# Fitting an antibody to a RelE-like toxin

How does a binder grip a surface where greasy side chains lie among lysines and glutamines? It has to cover the nonpolar groups while making up for the water it strips from the polar ones. That is the problem at this helix-and-strand site on a putative RelE-like toxin protein from Escherichia coli.

Here is the target: MRYQVKFREDALKEWQKLDKAIQQQFAKKLKKCCDNPHIPSAKLRGIKDCYKIKLRASGFRLVYQVIDEQLIIAVVAVGKRERSDVYNLASERMR

We start from this antibody Fv: VH: QVQLQESGPGLVKPSQTLSLTCSFSGFSLTNGRHDVGWIRQPSGKGLEWLAYIDNNDNTNYNPSLKSRLTISKDTSKNQVSLKITSVTAADTAVYFCARSFQLAVDYWGQGTLVTVSS VL: DIQMTQSTSSLSASVGDRVTITCRASQRIGLSLAWYQQKPGKAVKLLIYYALIFMSGVPSRFSGSGSGTDYTLTISSLQQEDFATYFCQQLEGSTGTFGQGTKLEIK

Here is the predicted structure of the unmutated complex.
Amino acid sequence: MRYQVKFREDALKEWQKLDKAIQQQFAKKLKKCCDNPHIPSAKLRGIKDCYKIKLRASGFRLVYQVIDEQLIIAVVAVGKRERSDVYNLASERMR
Amino acid sequence: QVQLQESGPGLVKPSQTLSLTCSFSGFSLTNGRHDVGWIRQPSGKGLEWLAYIDNNDNTNYNPSLKSRLTISKDTSKNQVSLKITSVTAADTAVYFCARSFQLAVDYWGQGTLVTVSS
Amino acid sequence: DIQMTQSTSSLSASVGDRVTITCRASQRIGLSLAWYQQKPGKAVKLLIYYALIFMSGVPSRFSGSGSGTDYTLTISSLQQEDFATYFCQQLEGSTGTFGQGTKLEIK
């Protein structure tokens, strides 16, 4: 795999609250991103070099940042879509 | 910071009960999804999960050893204890306290050697 | 129960070498794999969780790969602090069995 996945400390705490089935679904998608993380359809507007992963059936979302200089995919936030706020949280963490 | 410290006897005679205590700090078992438990390593050999306990008092035991193992916690003291009954020389090992999340151990104690010998 | 086999118990290498440590599962475990580093006198460290997630402070020279039943841990340019015993662990079953370990020694 070309990129390594790392978590921000606050995002890791959110990950640890997820059910194992949700973690498995995200991990499979993150593994695919490690070969080519720049997915245009997933790019977030307004947050530099950030992309989203959605689990449509469960409503969970994950935001990752690509750091090309270090070959890192940094998970910035993960959570359920309820009214928010994963994208807002990611935006705050990325300032 | 997360810290785990094992305490127990250095030497135990065969047929006796081995008692181990883990004192931990930097986290609580009252909420969250971490478990605390025990892994052992006989000299020059691999690692073996023994038992773990979660914040809801759900316990999991190694099936091959379950009849001899008891894990318990004291949340007021941030302690998890393990008892192993009817010990033999095969129970000689370094015993680690472990904090885990879905079996993966993100924090280990330094380990404490227990020798079972006459 | 799922058995984990590390067929090499000991490897000799020099600083600067590229080293590969292998681990085989008795059945498919997908991404349910962890790698650990154990040094005498120090707490064991989790290096890689869920086959692809690198723990904080793990140097970039460490990489993991594998699919199906075969997994590798690679150190691209060995440093003096990397001499240790490395264990894999499966996370798919209820007991989380470990491999037997591979000791990485100075040549």
């Amino acid at each position: 795999m070309r990129y390594q996945v790392k978590f921000r400390e606050d995002a890791l705490k959110e990950w640890q609250k997820l059910d194992k089935a949700i973690q498995q679904q995200f991990a499979k998608k993150l593994k695919k991103c490690c070969d080519n993380p720049h997915i245009p359809s997933a790019k977030l507007r307004g947050i530099k070099d950030c992309y989203k992963i959605k689990l449509r059936a469960s409503g969970f979302r994950l935001v990752y940042q690509v750091i090309d200089e270090q070959l890192i995919i940094a998970v910035v936030a993960v959570g359920k879509r309820e009214r928010s706020d994963v994208y807002n949280l990611a935006s705050e963490r990325m300032r | 910071q997360v810290q785990l410290q094992e305490s127990g006897p250095g030497l135990v005679k065969p047929s006796q009960t081995l008692s181990l205590t883990c004192s931990f700090s930097g986290f609580s078992l009252t909420n969250g999804r971490h478990d605390v438990g025990w892994i052992r390593q006989p000299s020059g050999k691999g690692l073996e999960w023994l038992a773990y306990i979660d914040n809801n008092d759900n316990t999991n035991y190694n099936p091959s050893l379950k009849s001899r193992l008891t894990i318990s916690k004291d949340t007021s003291k941030n302690q998890v204890s393990l008892k192993i009954t009817s010990v033999t020389a095969a129970d000689t090992a370094v015993y680690f306290c472990a904090r885990s999340f879905q079996l993966a151990v993100d924090y280990w104690g330094q380990g404490t050697l227990v020798t079972v010998s006459s | 129960d799922i058995q984990m086999t590390q067929s090499t118990s000991s490897l000799s290498a020099s600083v600067g070498d590229r080293v590969t440590i292998t681990c085989r599962a008795s059945q498919r475990i997908g991404l349910s794999l962890a790698w650990y580093q154990q040094k005498p006198g120090k707490a064991v460290k989790l290096l890689i969780y869920y086959a692809l997630i690198f723990m904080s402070g793990v140097p970039s020279r460490f990489s993991g790969s594998g699919s199906g039943t075969d997994y590798t841990l690679t150190i691209s340019s060995l440093q003096q602090e990397d001499f240790a015993t490395y264990f894999c662990q499966q996370l798919e079953g209820s007991t989380g069995t470990f491999g037997q370990g591979t000791k990485l020694e100075i040549k």

H: and L: mark the antibody's heavy and light chains, and target residues have no prefix. Numbering is sequential along each chain. Every structure and binding effect here is computed, not measured.

## 1. L:L31V

We begin in CDR-L1, where L:L31 rests against A27, K28 and K31 on a target helix. Shortening it to valine is predicted to diminish binding. Valine reaches the same residues, so the contacts alone don't explain the loss; perhaps the longer leucine fits them more snugly.

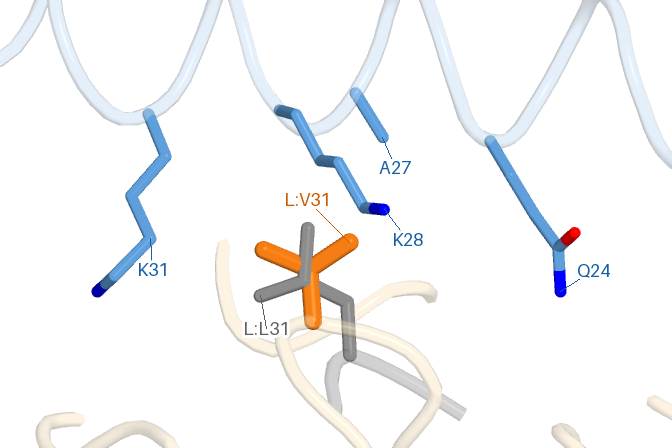
L:L31V beside Q24, A27, K28 and K31, with the old side chain gray, the new one orange and target residues blue. These views use one predicted model apiece and draw its polar contacts as dashes; a bond that most other predictions lack is treated as absent in the text.

## 2. H:Q102T

In CDR-H3, H:Q102 lies against K20 and hydrogen-bonds to Q23. Threonine here is predicted to be neutral. It keeps both interactions, which suggests that a small hydroxyl-bearing side chain can stand in for the amide. We stay with the starting design.

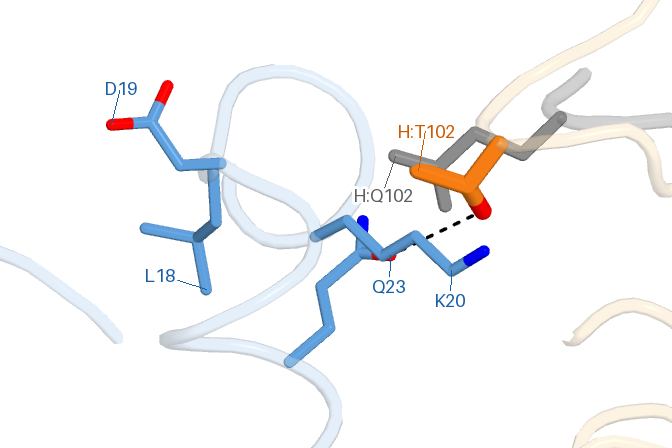
H:Q102T with target residues L18, D19, K20 and Q23.

## 3. L:Y50Q

Now take L:Y50 in CDR-L2, which covers Q24 and A27 and hydrogen-bonds to Q24. The glutamine variant comes out behind in the prediction. It finds a hydrogen bond to Q23 but gives up the packing, so the ring's broad surface is probably what it lacks.

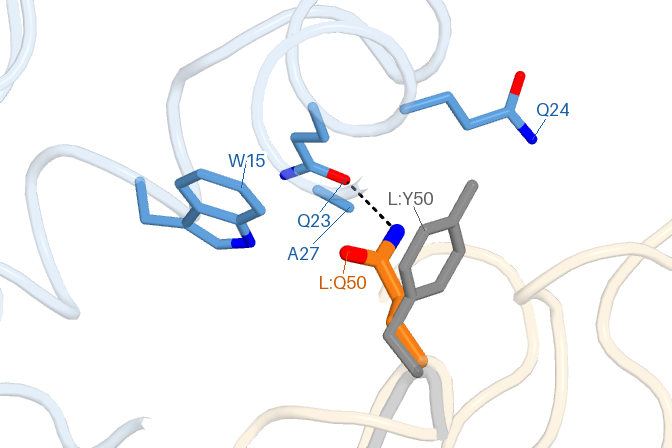
L:Y50Q with target residues W15, Q23, Q24 and A27.

## 4. L:G30A

L:G30, in CDR-L1, has no lasting contact with the target. Add a methyl group, and the design is expected to be a weaker binder. The alanine only grazes Q24, perhaps too little to repay the loss of glycine's backbone freedom.

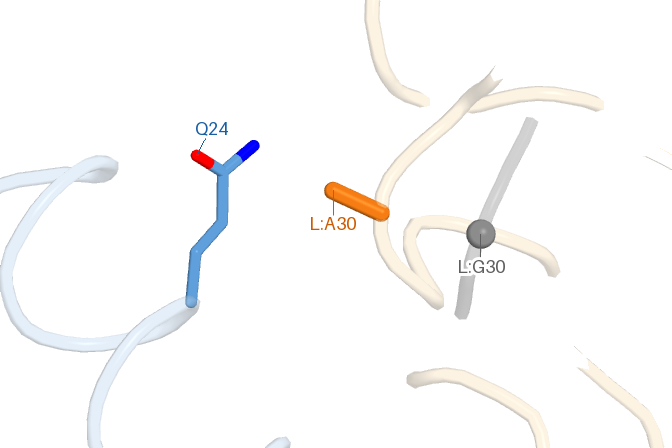
L:G30A with target residue Q24.

## 5. H:Q102T + L:E92N

This trial replaces H:Q102, the partner of K20 and Q23, along with L:E92 in CDR-L3, which merely brushes K20 and Q24. The pair is predicted to be deleterious. Threonine preserves the old contacts, and asparagine remains at the fringe, leaving no clear structural explanation. The start is still the best design so far.

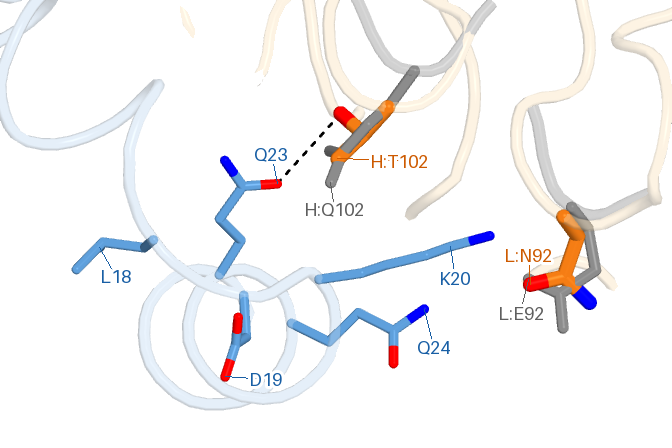
H:Q102T + L:E92N with target residues L18, D19, K20, Q23 and Q24.

## 6. L:G30A + L:E92N

Here both substitutions are in the light chain, at the glycine without a steady partner and the glutamate that skims K20 and Q24. Together they are predicted to boost binding.

L:A30 now presses against Q24, while L:N92 hydrogen-bonds to Q24 and makes a backbone hydrogen bond with K20, a link that L:L91 loses. Each substitution appeared earlier in a losing variant, so they seem to cooperate, possibly by settling their loops around Q24. We carry both forward.

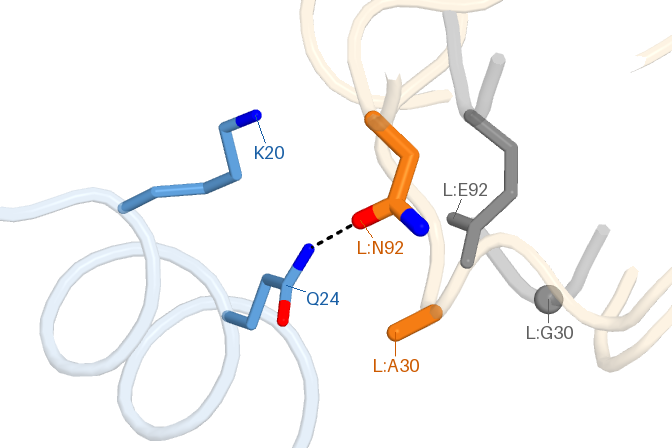
L:G30A + L:E92N with target residues K20 and Q24.

## 7. L:I53M + L:G93W

L:I53 sits on the hydrophobic patch of V5, F7 and W15, and L:G93 lightly touches K20. With methionine and tryptophan in their places, the design is predicted to bind far more weakly. No reliable bound arrangement emerges, so we have no contacts to read. Tryptophan may crowd CDR-L3, or methionine may fit the patch poorly; this trial cannot separate the two.

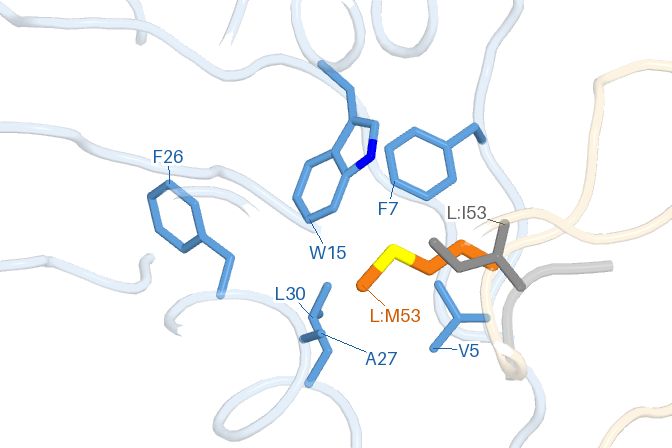
L:I53M with target residues V5, F7, W15, F26, A27 and L30.

## 8. H:R33D + L:Y50Q

H:R33, in CDR-H1, hydrogen-bonds to Q16 and leans on K13, another positive residue. L:Y50 now spans W15, Q23, Q24 and A27, with a hydrogen bond to Q23. Reversing the charge and removing the ring leaves the design far behind in the prediction, with its placement on the target uncertain. L:Y50Q was already unfavorable alone and probably contributes, but we cannot tell the aspartate's share.

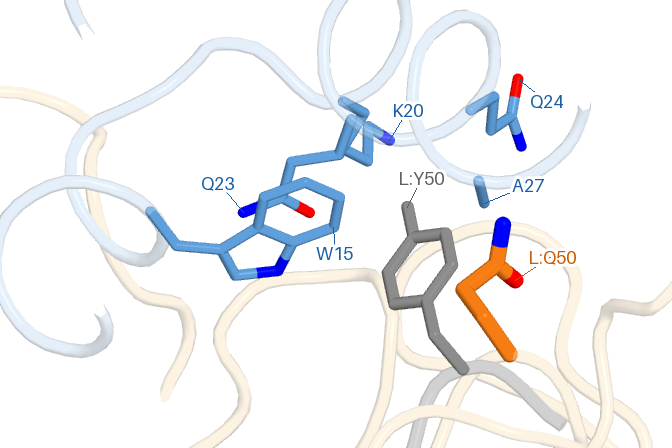
L:Y50Q with target residues W15, K20, Q23, Q24 and A27.

## 9. L:I53L

What if L:I53, on V5, F7 and W15, becomes its isomer? The leucine variant is expected to be a weaker binder. It touches the same patch, although L:Y50 loses contact with A27. Moving the branch point may alter how CDR-L2 sits, and we keep isoleucine.

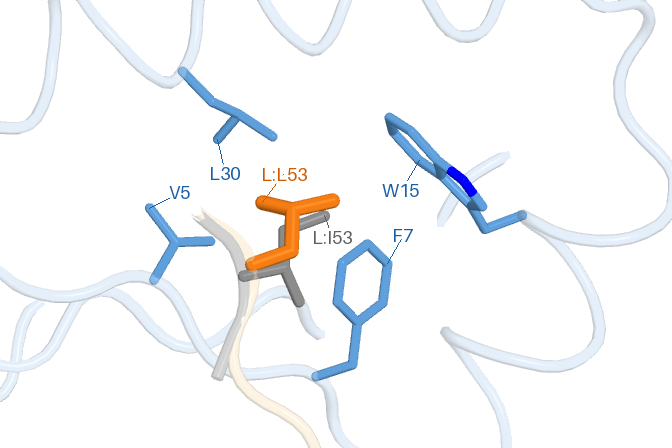
L:I53L with target residues V5, F7, W15 and L30.

## 10. L:Y49M

L:Y49, a framework residue bordering CDR-L2, lies against W15 and hydrogen-bonds to it. Methionine is predicted to be beneficial. It keeps the packing without the hydrogen bond; elsewhere, L:L31 gains contact with K28 and H:Q102 loses its bond to Q23. A flexible, nonpolar side chain plausibly molds better to the indole ring. This becomes the best design so far.

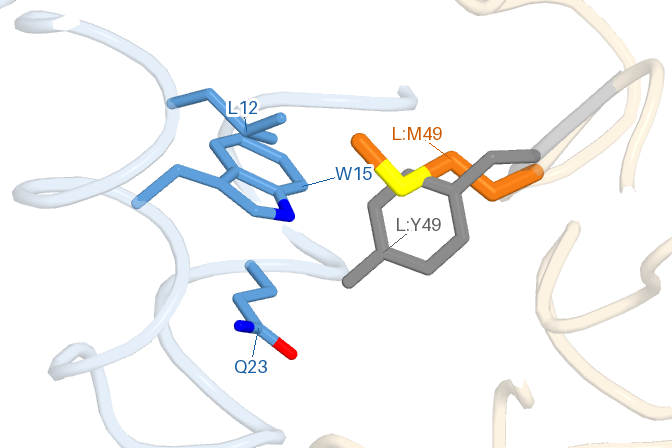
L:Y49M with target residues L12, W15 and Q23.

## 11. H:R33V

At this point H:R33 stretches across K13, Q16 and K17, hydrogen-bonding to Q16 with its charge close to that of K17. Substituting valine is predicted to diminish binding. Valine still meets Q16 and K17, but the K13 contact and the hydrogen bond disappear, and L:M49 slips off W15. Arginine's reach and polar tip apparently outweigh any repulsion from the lysines.

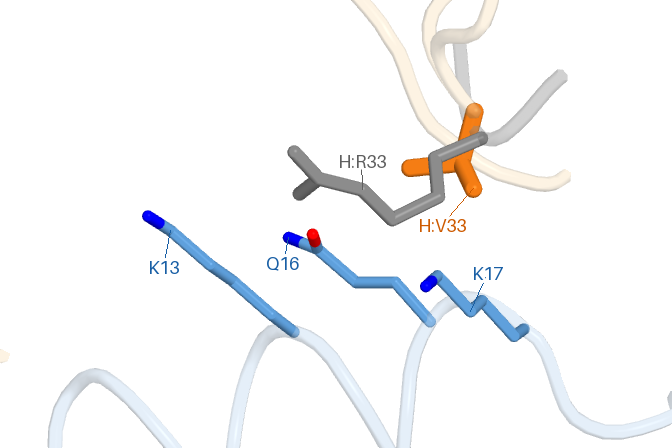
H:R33V with target residues K13, Q16 and K17.

## 12. L:I29F

L:I29, in CDR-L1, makes only glancing contact with Q24. Phenylalanine here is predicted to be strongly deleterious. The ring finds no stable partner on the target, L:L31 loses A27 and K28, and L:M49 loses W15. This position often points inward to support the loop, so extra bulk could displace the residues that do touch the target.

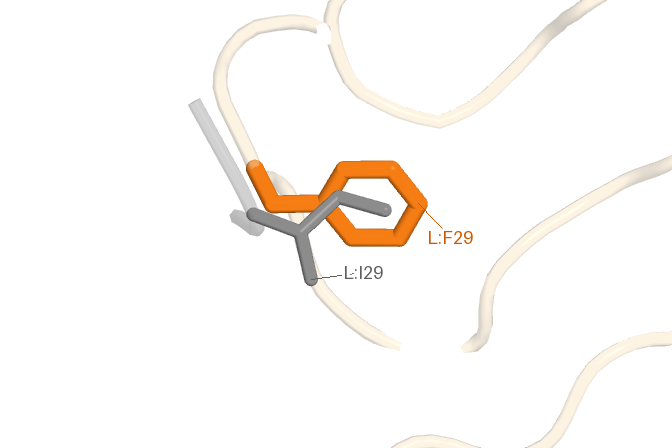
L:I29F, with no target residue close enough to be drawn.

## 13. L:N92D

L:N92 hydrogen-bonds to Q24 and has a backbone hydrogen bond with K20. Aspartate offers nearly the same shape with a negative charge, and it comes out behind in the prediction. Those bonds survive, but L:M49 parts from W15 and L:L52 from V5. The local contacts don't explain the result, though a carboxylate may cost more to pull out of water, even near a lysine.

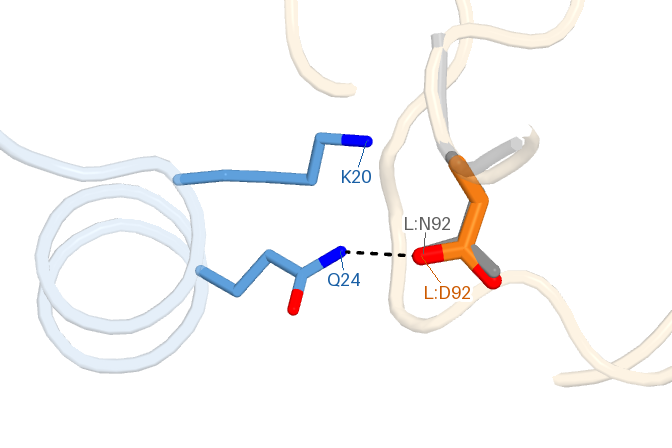
L:N92D with target residues K20 and Q24.

## 14. H:Q102T

In the best design so far, H:Q102 rests on K20 and hydrogen-bonds to the backbone of the target's L18. With threonine, this design is predicted to bind more tightly, and we keep the substitution.

H:T102 trades those contacts for packing and a hydrogen bond at Q23. Why was it neutral in trial 2? There, glutamine already bonded to Q23. Here that bond is missing, so threonine may help by restoring it.

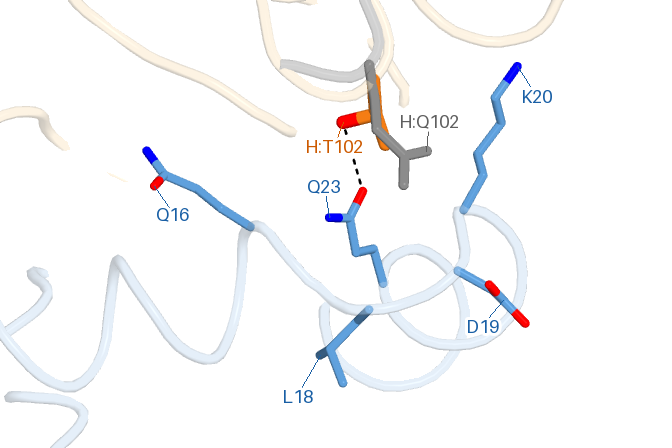
H:Q102T with target residues Q16, L18, D19, K20 and Q23.

## What this target wants from a binder

The best design overall carries H:Q102T + L:G30A + L:Y49M + L:E92N. It comes out far ahead of the start in the prediction, and its interface is modelled with confidence.

Its sequence is: VH: QVQLQESGPGLVKPSQTLSLTCSFSGFSLTNGRHDVGWIRQPSGKGLEWLAYIDNNDNTNYNPSLKSRLTISKDTSKNQVSLKITSVTAADTAVYFCARSFTLAVDYWGQGTLVTVSS VL: DIQMTQSTSSLSASVGDRVTITCRASQRIALSLAWYQQKPGKAVKLLIMYALIFMSGVPSRFSGSGSGTDYTLTISSLQQEDFATYFCQQLNGSTGTFGQGTKLEIK

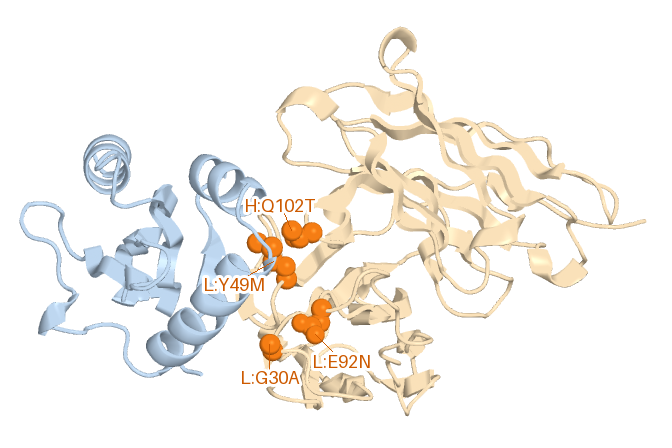
The whole final complex, with the target pale blue, the binder pale orange and the side chains that differ from the start as orange spheres.

The predictions favor closely fitted nonpolar side chains on the light chain: isoleucine at L:53 against V5, F7 and W15, methionine at L:49 against W15, and leucine at L:31 against A27, K28 and K31. Tyrosine at L:50 bridges W15 and the helix bearing Q23 and Q24. L:L52 adds packing, and L:F54 pairs its backbone with that of V5, though neither position was varied.

Around the target's glutamines, the predictions favor neutral partners, with threonine at H:102 for Q23 and asparagine at L:92, together with alanine at L:30, for Q24. At Q16 they favor the long arginine at H:33.

They argue against bulk at L:29, a shorter side chain at L:31 or H:33, leucine at L:53, losing the ring at L:50, aspartate at L:92, and the combination L:I53M + L:G93W. The preferences at L:30, L:92 and H:102 depend on the rest of the design, so judge each of those side chains together with its neighbors.